Nanobody design against an aminotransferase-like plant mobile domain

This site on an aminotransferase-like plant mobile domain-containing protein posed a problem of mixed chemistry. A binder had to cover a nonpolar stretch rich in leucine and proline while also accommodating nearby aspartates, whose charges are costly to bury without a partner. All structures and outcomes here came from computation, and none was confirmed by experiment.

Target sequence: MNIFYLDKDPKTCAEMHLDKHVVKMIIEYGQLMSTAHRLLDGQMYIDKTANGRSIKRWRVGDDLEDILMKASHINHPSAIWTRANRQNYIWLYRMWAYLCKEYTYRYGKIHSVETRLYQALYLPPLNIVDGQFYPPTPAMPDDCKIQNNSLASYHKYYIEHKKHFAKWTKRDVPLWFTEGLNTHNANL

Starting nanobody: QVQLQESGGGLVQAGGSLRLSCAASGTSFIRLIDGWYRQAPGKERELVASIDIWGFTEYADSVKGRFTISRDNAKNTVYLQMNSLKPEDTAVYYCAVEVRRGYRTRPVYTYWGQGTQVTVSS

In silico complex, binder last:
């Protein structure tokens, strides 16, 4: 559950997602934004899992009820960041929308989560507060966290933890990735 | 119900400029996306430019750098500034708006203007 903050520009950020992340993160970013809607605009109730255990859920009680994903990972730093203020949510939605286009560009089809959520997530939660954008809270392992630098932290995470499956179909490899691999190898 | 009125079309020489306007009126709606489309004879209608509720724009490749979409929310009007016009830009230009009746309602409605002719002479 990371928001891969690979560039400050949402379009450029989406284009820099490696192939497997283009597929996976459309779902996970949709989950983060669905959770924001349910927690900020919904009502909590107690439900049961398939195993009969009690679990907290949030219902919105309107046309979006069957469309939004169920709230999950509500205390995760990325989930907290997504609902923290309107500008964070809008930035993530823009990046997610470009990521959906990137999926179609690289794979030649429309992602099912895009079809489900594109319109539903378009407007932010009604009760989200105003605020200024700030970079996504680093949620990767501590060895990649660079103090006060979300961008560098996520670049480092890609270089050190994702290098063996990182591929960019129909896109150039990001320059920071190539240069970062050279620096990383020199420090071993 | 939303009604759209285009204006600003006409005849212009190649290399010239035109500014199209699309004024919206009608019942209160949440406007999601405003767009300009064009249709030349024998061709399918194509998106030229769009601007969404957050101010983000998209352009057809054929018009990038020459056309600019903008919006004046106080006047409920969307503009298309067309510079460096080419004969290939000759078409009927339509404005369209995608709207939602409520903040969390499902149906998105698209309303179309009647169109305005743009003719670019060589």
């Amino acid at each position: 559950m990371n928001i891969f903050y690979l560039d400050k520009d949402p379009k450029t950020c989406a284009e820099m997602h490696l192939d497997k992340h283009v597929v996976k993160m459309i779902i996970e970013y949709g989950q983060l934004m669905s959770t924001a809607h349910r927690l900020l605009d919904g009502q909590m109730y107690i439900d049961k899992t398939a195993n009969g255990r009690s679990i907290k859920r949030w219902r919105v009680g309107d046309d979006l009820e069957d469309i939004l994903m169920k709230a999950s990972h509500i205390n995760h730093p990325s989930a907290i960041w997504t609902r923290a203020n309107r500008q964070n949510y809008i930035w993530l939605y823009r990046m997610w929308a470009y990521l959906c286009k990137e999926y179609t560009y690289r794979y030649g089809k429309i992602h099912s989560v895009e079809t489900r959520l594109y319109q539903a997530l378009y407007l932010p939660p009604l009760n989200i507060v105003d605020g200024q954008f700030y970079p996504p809270t680093p949620a990767m392992p501590d060895d990649c966290k660079i103090q006060n630098n979300s961008l560098a932290s996520y670049h480092k995470y890609y270089i050190e933890h994702k290098k063996h499956f990182a591929k960019w179909t129909k896109r150039d490899v990001p320059l920071w990735f190539t240069e970062g691999l050279n620096t990383h190898n020199a420090n071993l | 119900q939303v009604q759209l009125q285009e204006s600003g079309g006409g005849l212009v020489q190649a290399g010239g400029s035109l500014r199209l306007s699309c004024a919206a009126s009608g019942t209160s709606f949440i406007r999601l996306i405003d767009g300009w489309y064009r249709q030349a004879p024998g061709k399918e209608r194509e998106l030229v430019a769009s601007i969404d509720i957050w101010g983000f724009t998209e352009y057809a490749d054929s018009v990038k750098g020459r056309f600019t979409i903008s919006r004046d929310n106080a006047k409920n009007t969307v503009y298309l500034q067309m510079n460096s016009l080419k004969p290939e830009d000759t078409a009927v230009y339509y404005c369209a708006v995608e709207v939602r009746r409520g903040y969390r309602t499902r149906p998105v409605y698209t309303y179309w203007g009647q169109g305005t002719q743009v003719t670019v002479s060589s």

Residues were numbered sequentially along each chain, with no antibody numbering scheme. Each candidate was built on, and compared with, the best design up to that point, called the template.

The first candidate carried W54I in CDR2, where the binder's Trp54 had rested against the target's Ile90, Leu123 and Pro124. The predicted outcome was a large loss of binding, and the variant could not be placed reliably on the target. Isoleucine is also hydrophobic, but its short, branched side chain probably could not span this surface as a flat ring did.

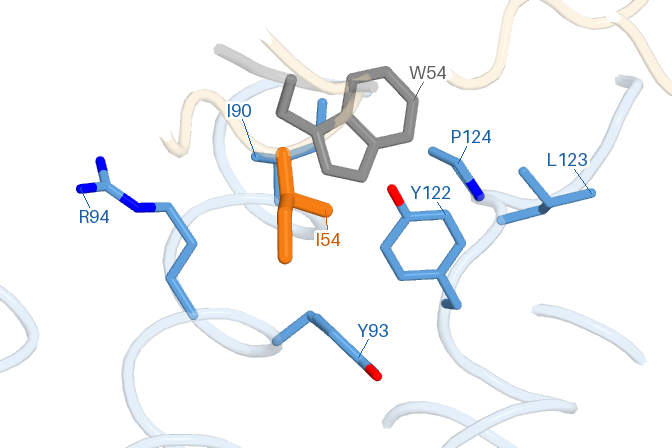
W54I beside target Ile90, Leu123 and Pro124, with the old side chain in gray, the new one in orange and target residues in blue. Dashes in these pictures mark polar contacts in a single prediction; the description keeps to bonds found in a majority of the models.

D52Y replaced a CDR2 aspartate that had touched and hydrogen-bonded to the target's Tyr122. The variant was predicted to bind about as tightly as the template and was not kept. Tyr52 still touched Tyr122 but made no hydrogen bond, while the binder's Trp54 exchanged target Pro124 for Tyr93. Ring contact may have offset the lost bond.

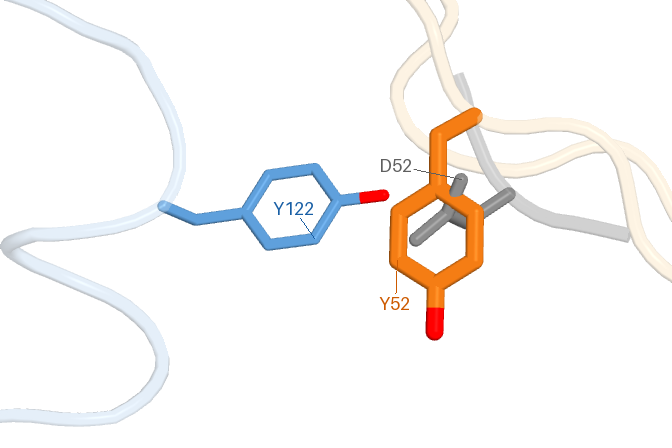
D52Y next to target Tyr122.

I53T/R100G/R104I altered CDR2 and CDR3 together. On the target, the binder's Ile53 had contacted Tyr122 and Leu123, Arg100 had hydrogen-bonded to the Gln119 backbone, and Arg104 had formed salt bridges with Asp41 and Asp62. Modeling suggested that these mutations greatly loosened binding, and it gave no dependable arrangement of the complex. Nonpolar surface and positive charge were removed at once, so no single mutation could be blamed.

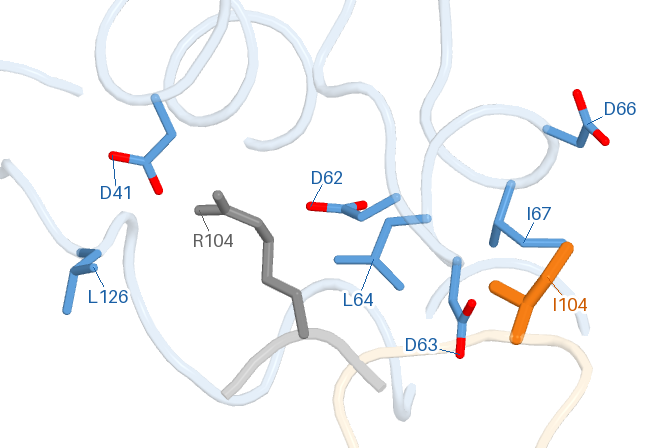
R104I near target Asp41 and Asp62, overlaid on the template's pose.

E58P/R104L/R106K changed the binder's Glu58, which had paired with target Lys101, along with Arg104, the partner of Asp41 and Asp62. The third residue, Arg106, had touched target Asp63 and Ile67 and bonded to Asp63 through its backbone. The computed outcome was a large loss of binding, with the nanobody's position left uncertain. Lost salt bridges or a proline-distorted backbone could each have contributed.

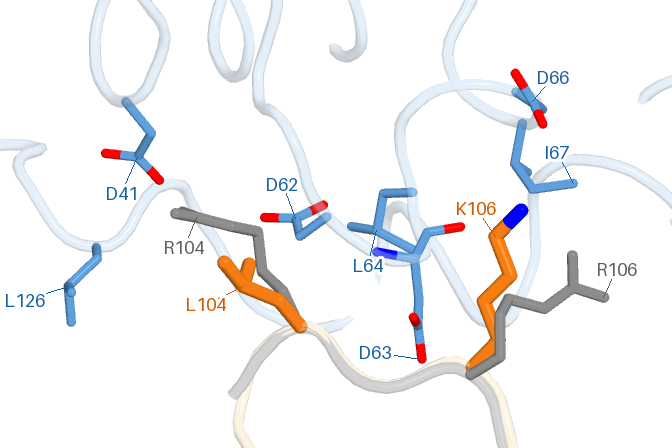
R104L and R106K near target Asp41, Asp62, Asp63 and Ile67, overlaid on the template's pose.

R104E reversed the charge of the CDR3 residue that had bridged target Asp41 and Asp62. This variant was predicted to bind far less tightly than the template and had no well-defined binding mode. A glutamate facing those carboxylates would likely turn attraction into repulsion.

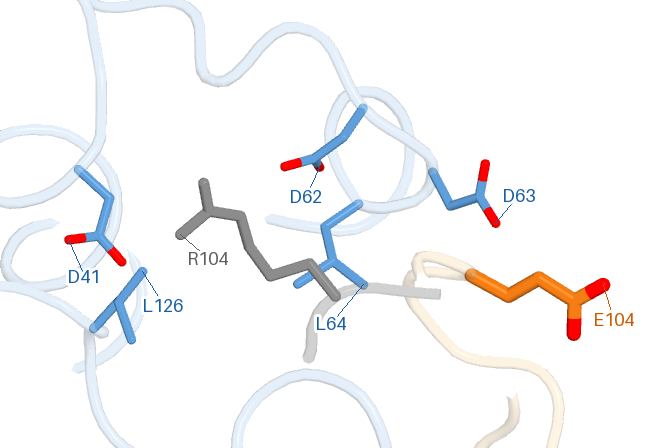
R104E near target Asp41 and Asp62, overlaid on the template's pose.

Y103W enlarged a CDR3 ring that had lain along the target's Leu123, Pro124 and Leu126 and hydrogen-bonded to the Pro124 backbone. The modeled complex suggested tighter binding, and this candidate became the template. Trp103 preserved all those interactions, and the binder's Arg100 now reached Leu123 as well. The indole probably covered more of the nonpolar loop while still offering a hydrogen-bond donor.

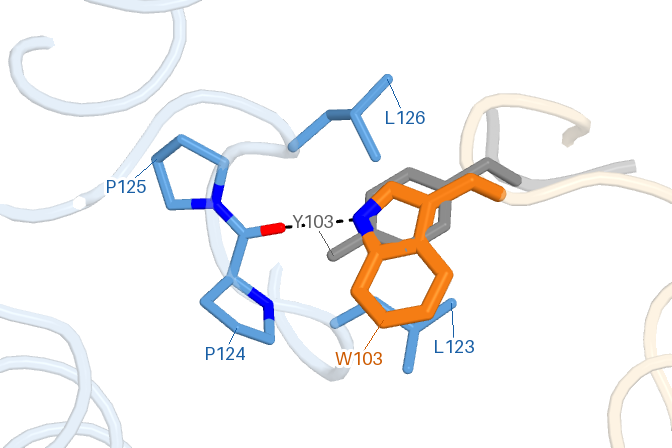
Y103W against target Leu123, Pro124, Pro125 and Leu126.

W54F changed the CDR2 tryptophan, which in the new template had touched target Arg86, Ile90 and Pro124. The predicted outcome was a gain in binding, and the mutation was carried forward alongside Y103W. Phe54 kept Ile90 and Pro124 and traded Arg86 for Tyr122. Among its binder neighbors, Phe56 gained contact with Ile90 and Ile53 lost contact with Tyr122. Taken with the isoleucine result, this suggested that the position suited an aromatic ring, with the smaller one fitting more neatly.

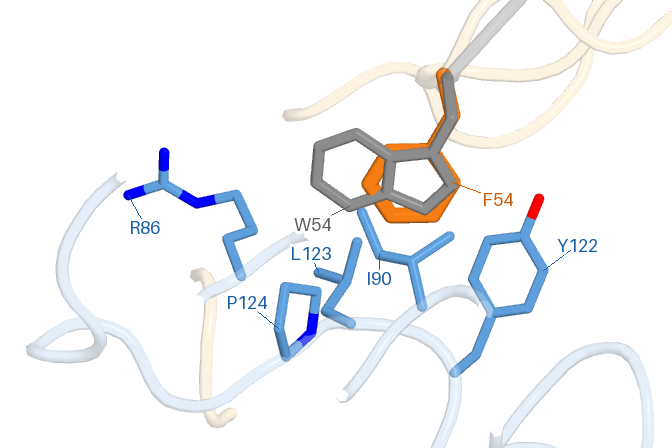
W54F among target Arg86, Ile90, Tyr122 and Pro124.

R104Y replaced the CDR3 arginine, which by then had also been touching target Val60 and hydrogen-bonding to His37, besides bridging Asp41 and Asp62. The variant was expected to bind far less tightly than the template. Tyr104 hydrogen-bonded to His37 and Asp41 and touched Leu64, but the salt bridges were gone. Neutral hydrogen bonds apparently could not stand in for a positive charge at this acidic patch.

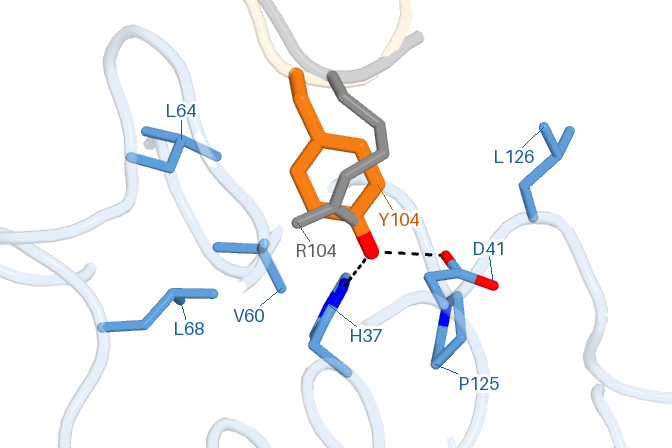
R104Y among target His37, Asp41, Val60 and Leu64.

L32F/D52E/R104F spanned all three CDRs. The binder's Leu32 had sat against target Tyr122 and Leu123, Asp52 had hydrogen-bonded to Tyr122, and Arg104 had engaged Asp41, Asp62 and their neighbors. Modeling suggested much looser binding and yielded no trustworthy complex. Loss of the arginine's charge was a plausible cause, although the bulkier residues at 32 and 52 may have added to it.

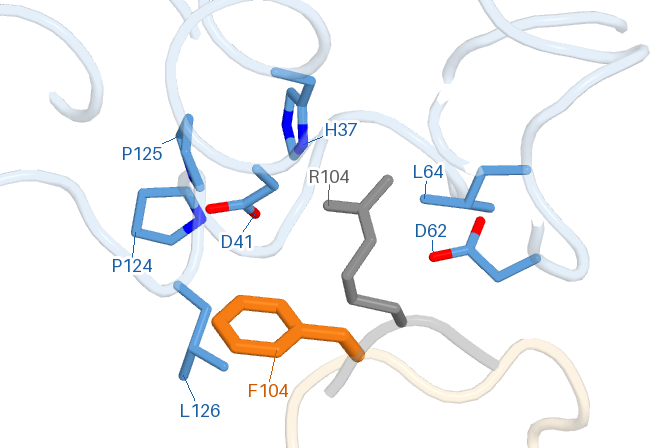
R104F near target His37, Asp41 and Asp62, overlaid on the template's pose.

I30Y changed a CDR1 residue that had only grazed the target's Leu123. The computed outcome was a loss of binding, and the template stayed as it was. Tyr30 made no consistent contact with the target, so the larger ring added nothing to the interface. The disappearance of so marginal a contact did not fully explain the result.

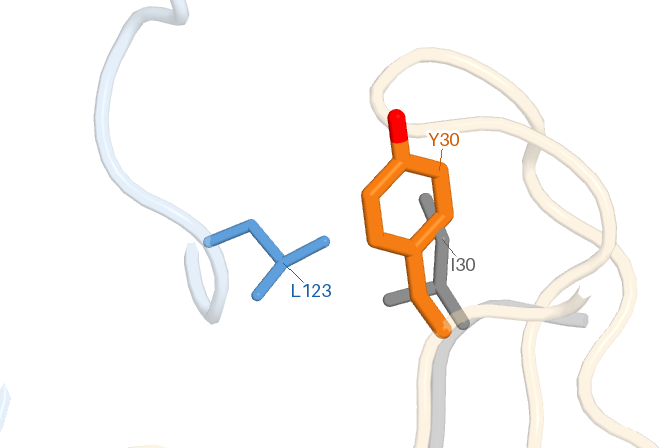
I30Y near target Leu123.

W103R placed a flexible, charged side chain in CDR3 where the indole had covered target Leu123, Pro124 and Leu126. The variant was predicted to bind far less tightly than the template. Arg103 retained both leucines and the hydrogen bond to the Pro124 backbone but no longer lay against the proline, and the binder's Arg106 lost its packing with target Asp63. The advantage of tyrosine and tryptophan here therefore seemed to lie in the broad ring face.

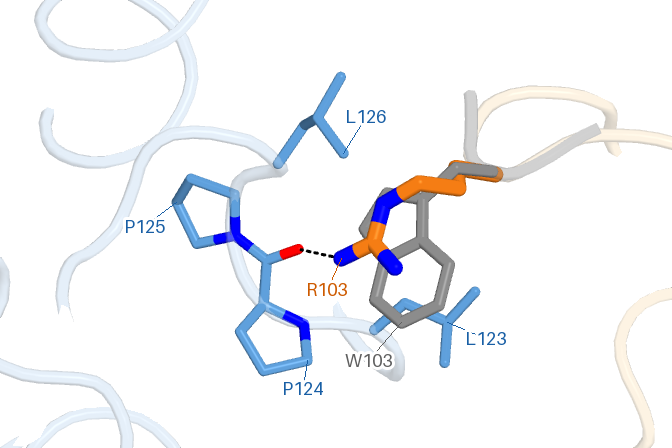
W103R along target Leu123, Pro124 and Leu126.

F56E exchanged a CDR2 ring that had leaned on the target's Ile90 and Arg94 for an acid. Modeling suggested that this greatly loosened binding, and it left the docking unresolved. Although glutamate could in principle pair with Arg94, the ring's value probably lay in covering Ile90 and the arginine's aliphatic stem.

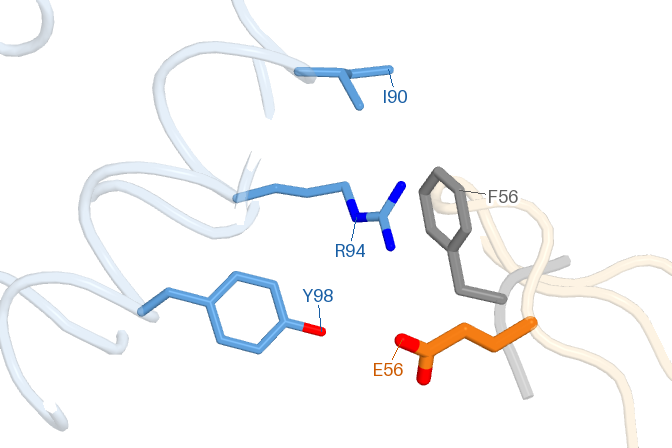
F56E beside target Ile90, Arg94 and Tyr98.

L32I/T105R/R106V combined a CDR1 mutation with two in CDR3. The binder's Leu32 had contacted target Tyr122 and Leu123, Thr105 had only brushed Asp63, and Arg106 had touched Asp63 and Ile67, with a backbone hydrogen bond to Asp63. The predicted outcome was a gain in binding, and all three mutations entered the template.

Ile32 kept the leucine's partners, and Arg105 formed a salt bridge with Asp63. Val106 retained the earlier contacts and backbone bond while adding target Leu64, Gln119 and Ala120. Elsewhere in the binder, Asp52 moved into closer contact with Tyr122, and Arg104 lost its bond to His37. Shifting the positive charge along by one residue may have served the aspartate while freeing position 106 for a nonpolar patch, but no mutation was tested alone.

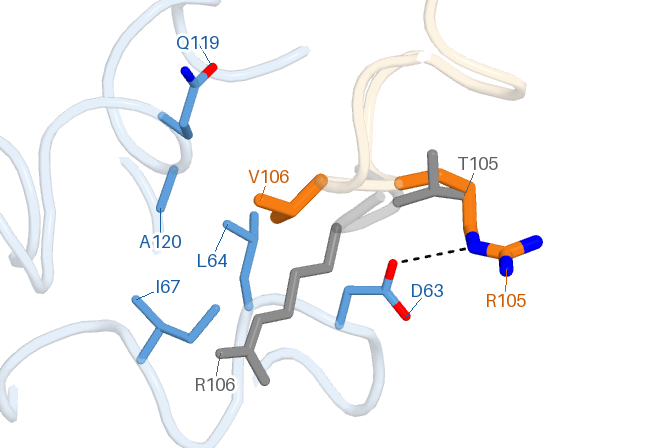
T105R and R106V among target Asp63, Leu64, Ile67, Gln119 and Ala120.

D52Y/F56Y/V106A changed the binder's Asp52, which had bonded to target Tyr122, and Phe56, which had covered Ile90 and Arg94. It also shortened Val106, which had nestled among Leu64, Ile67 and Ala120. The variant was expected to bind far less tightly than the template, and its placement was unreliable. D52Y alone had been neutral in the starting design, which cast more suspicion on the added hydroxyl at 56 or the reduced bulk at 106, though the effects could not be separated.

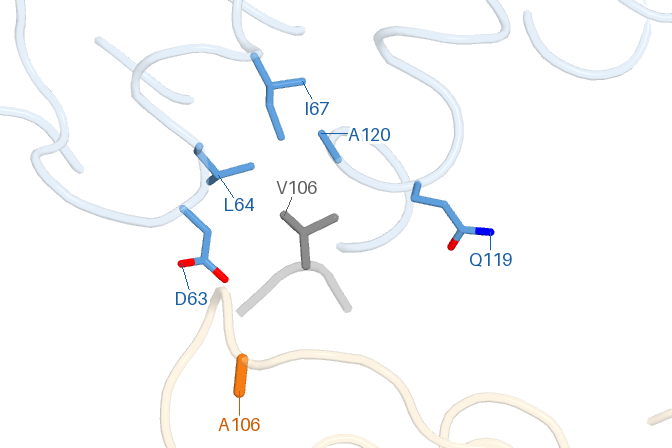
V106A near target Leu64, Ile67 and Ala120, overlaid on the template's pose.

I53Y introduced a ring into CDR2 where isoleucine had touched the target's Leu123. The modeled complex suggested no real change in binding, and the mutation was not adopted. Tyr53 kept Leu123 and added both contact and a backbone hydrogen bond with Tyr122, while the binder's Arg104 lost its packing against target Asp41. These changes may have roughly cancelled.

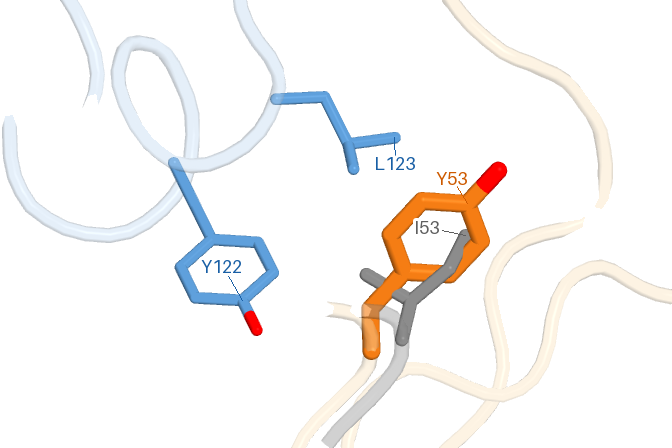
I53Y beside target Tyr122 and Leu123.

R104Y was tried again, now with Arg105 next to it. In this template the binder's Arg104 had bridged target Asp41 and Asp62 and hydrogen-bonded to the Val60 backbone. The predicted outcome was a large loss of binding, and no credible complex emerged. The neighboring arginine evidently could not take over the job of the charge at 104.

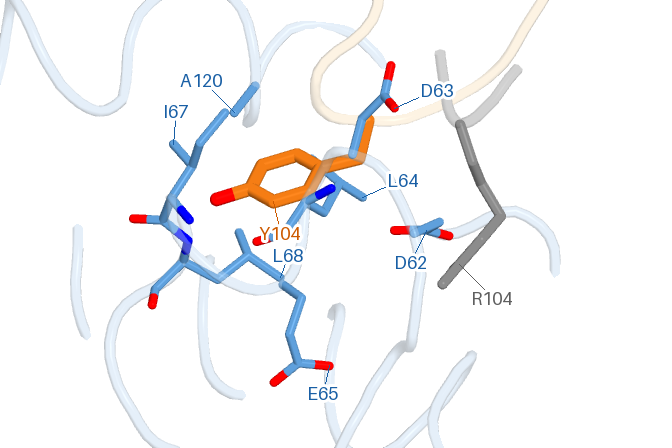
R104Y near target Asp62, Asp63 and Leu64, overlaid on the template's pose.

I32F enlarged the CDR1 residue that had sat against target Tyr122 and Leu123. The variant was predicted to bind far less tightly than the template. Phe32 touched only Tyr122. The binder's Asp52 lost its packing with Tyr122 and Val106 lost Gln119, although Arg100 gained a hydrogen bond to Gln119. The ring was probably too bulky for a space that had accepted leucine and isoleucine.

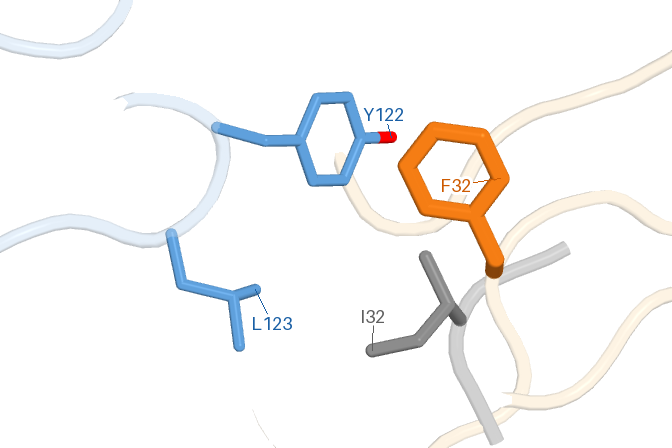
I32F next to target Tyr122 and Leu123.

The best design overall carried L32I/W54F/Y103W/T105R/R106V. It was predicted to bind far better than the starting nanobody, and its interface was modeled with confidence.

Final nanobody: QVQLQESGGGLVQAGGSLRLSCAASGTSFIRIIDGWYRQAPGKERELVASIDIFGFTEYADSVKGRFTISRDNAKNTVYLQMNSLKPEDTAVYYCAVEVRRGWRRVPVYTYWGQGTQVTVSS

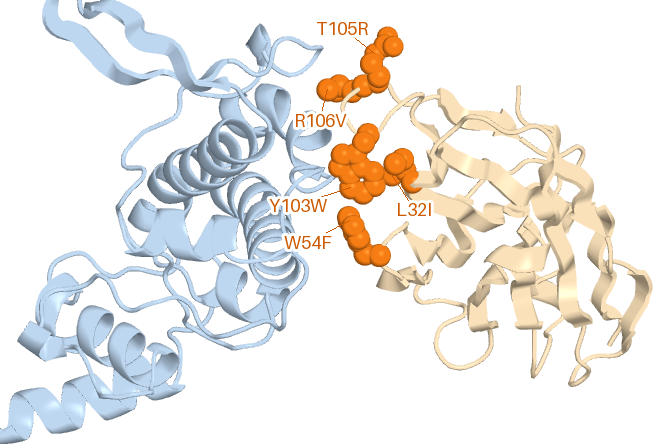
The whole final complex, with the target in pale blue, the binder in pale orange and side chains that differ from the start as orange spheres.

The predictions favored a binder that matched each half of the site separately. On the nonpolar side, they favored aromatic residues at binder positions 54, 56 and 103: phenylalanines against target Ile90 and its neighbors, and tryptophan across the Leu123 to Leu126 loop, bonded to the Pro124 backbone. Position 32 was best served by an aliphatic residue against Tyr122 and Leu123. Positions 52 and 53 each tolerated tyrosine without benefit.

On the acidic side, the predictions favored arginine at binder position 104, facing target Asp41 and Asp62, since every candidate that replaced it fared far worse. Arg105 opposite Asp63 and Val106 against Leu64, Ile67 and Ala120 were supported only as a set with Ile32. The changes to avoid, by these predictions, were removing or reversing the charge at 104, putting a charged residue at 56 or 103, giving up the ring at 54, and adding a ring at 30 or 32.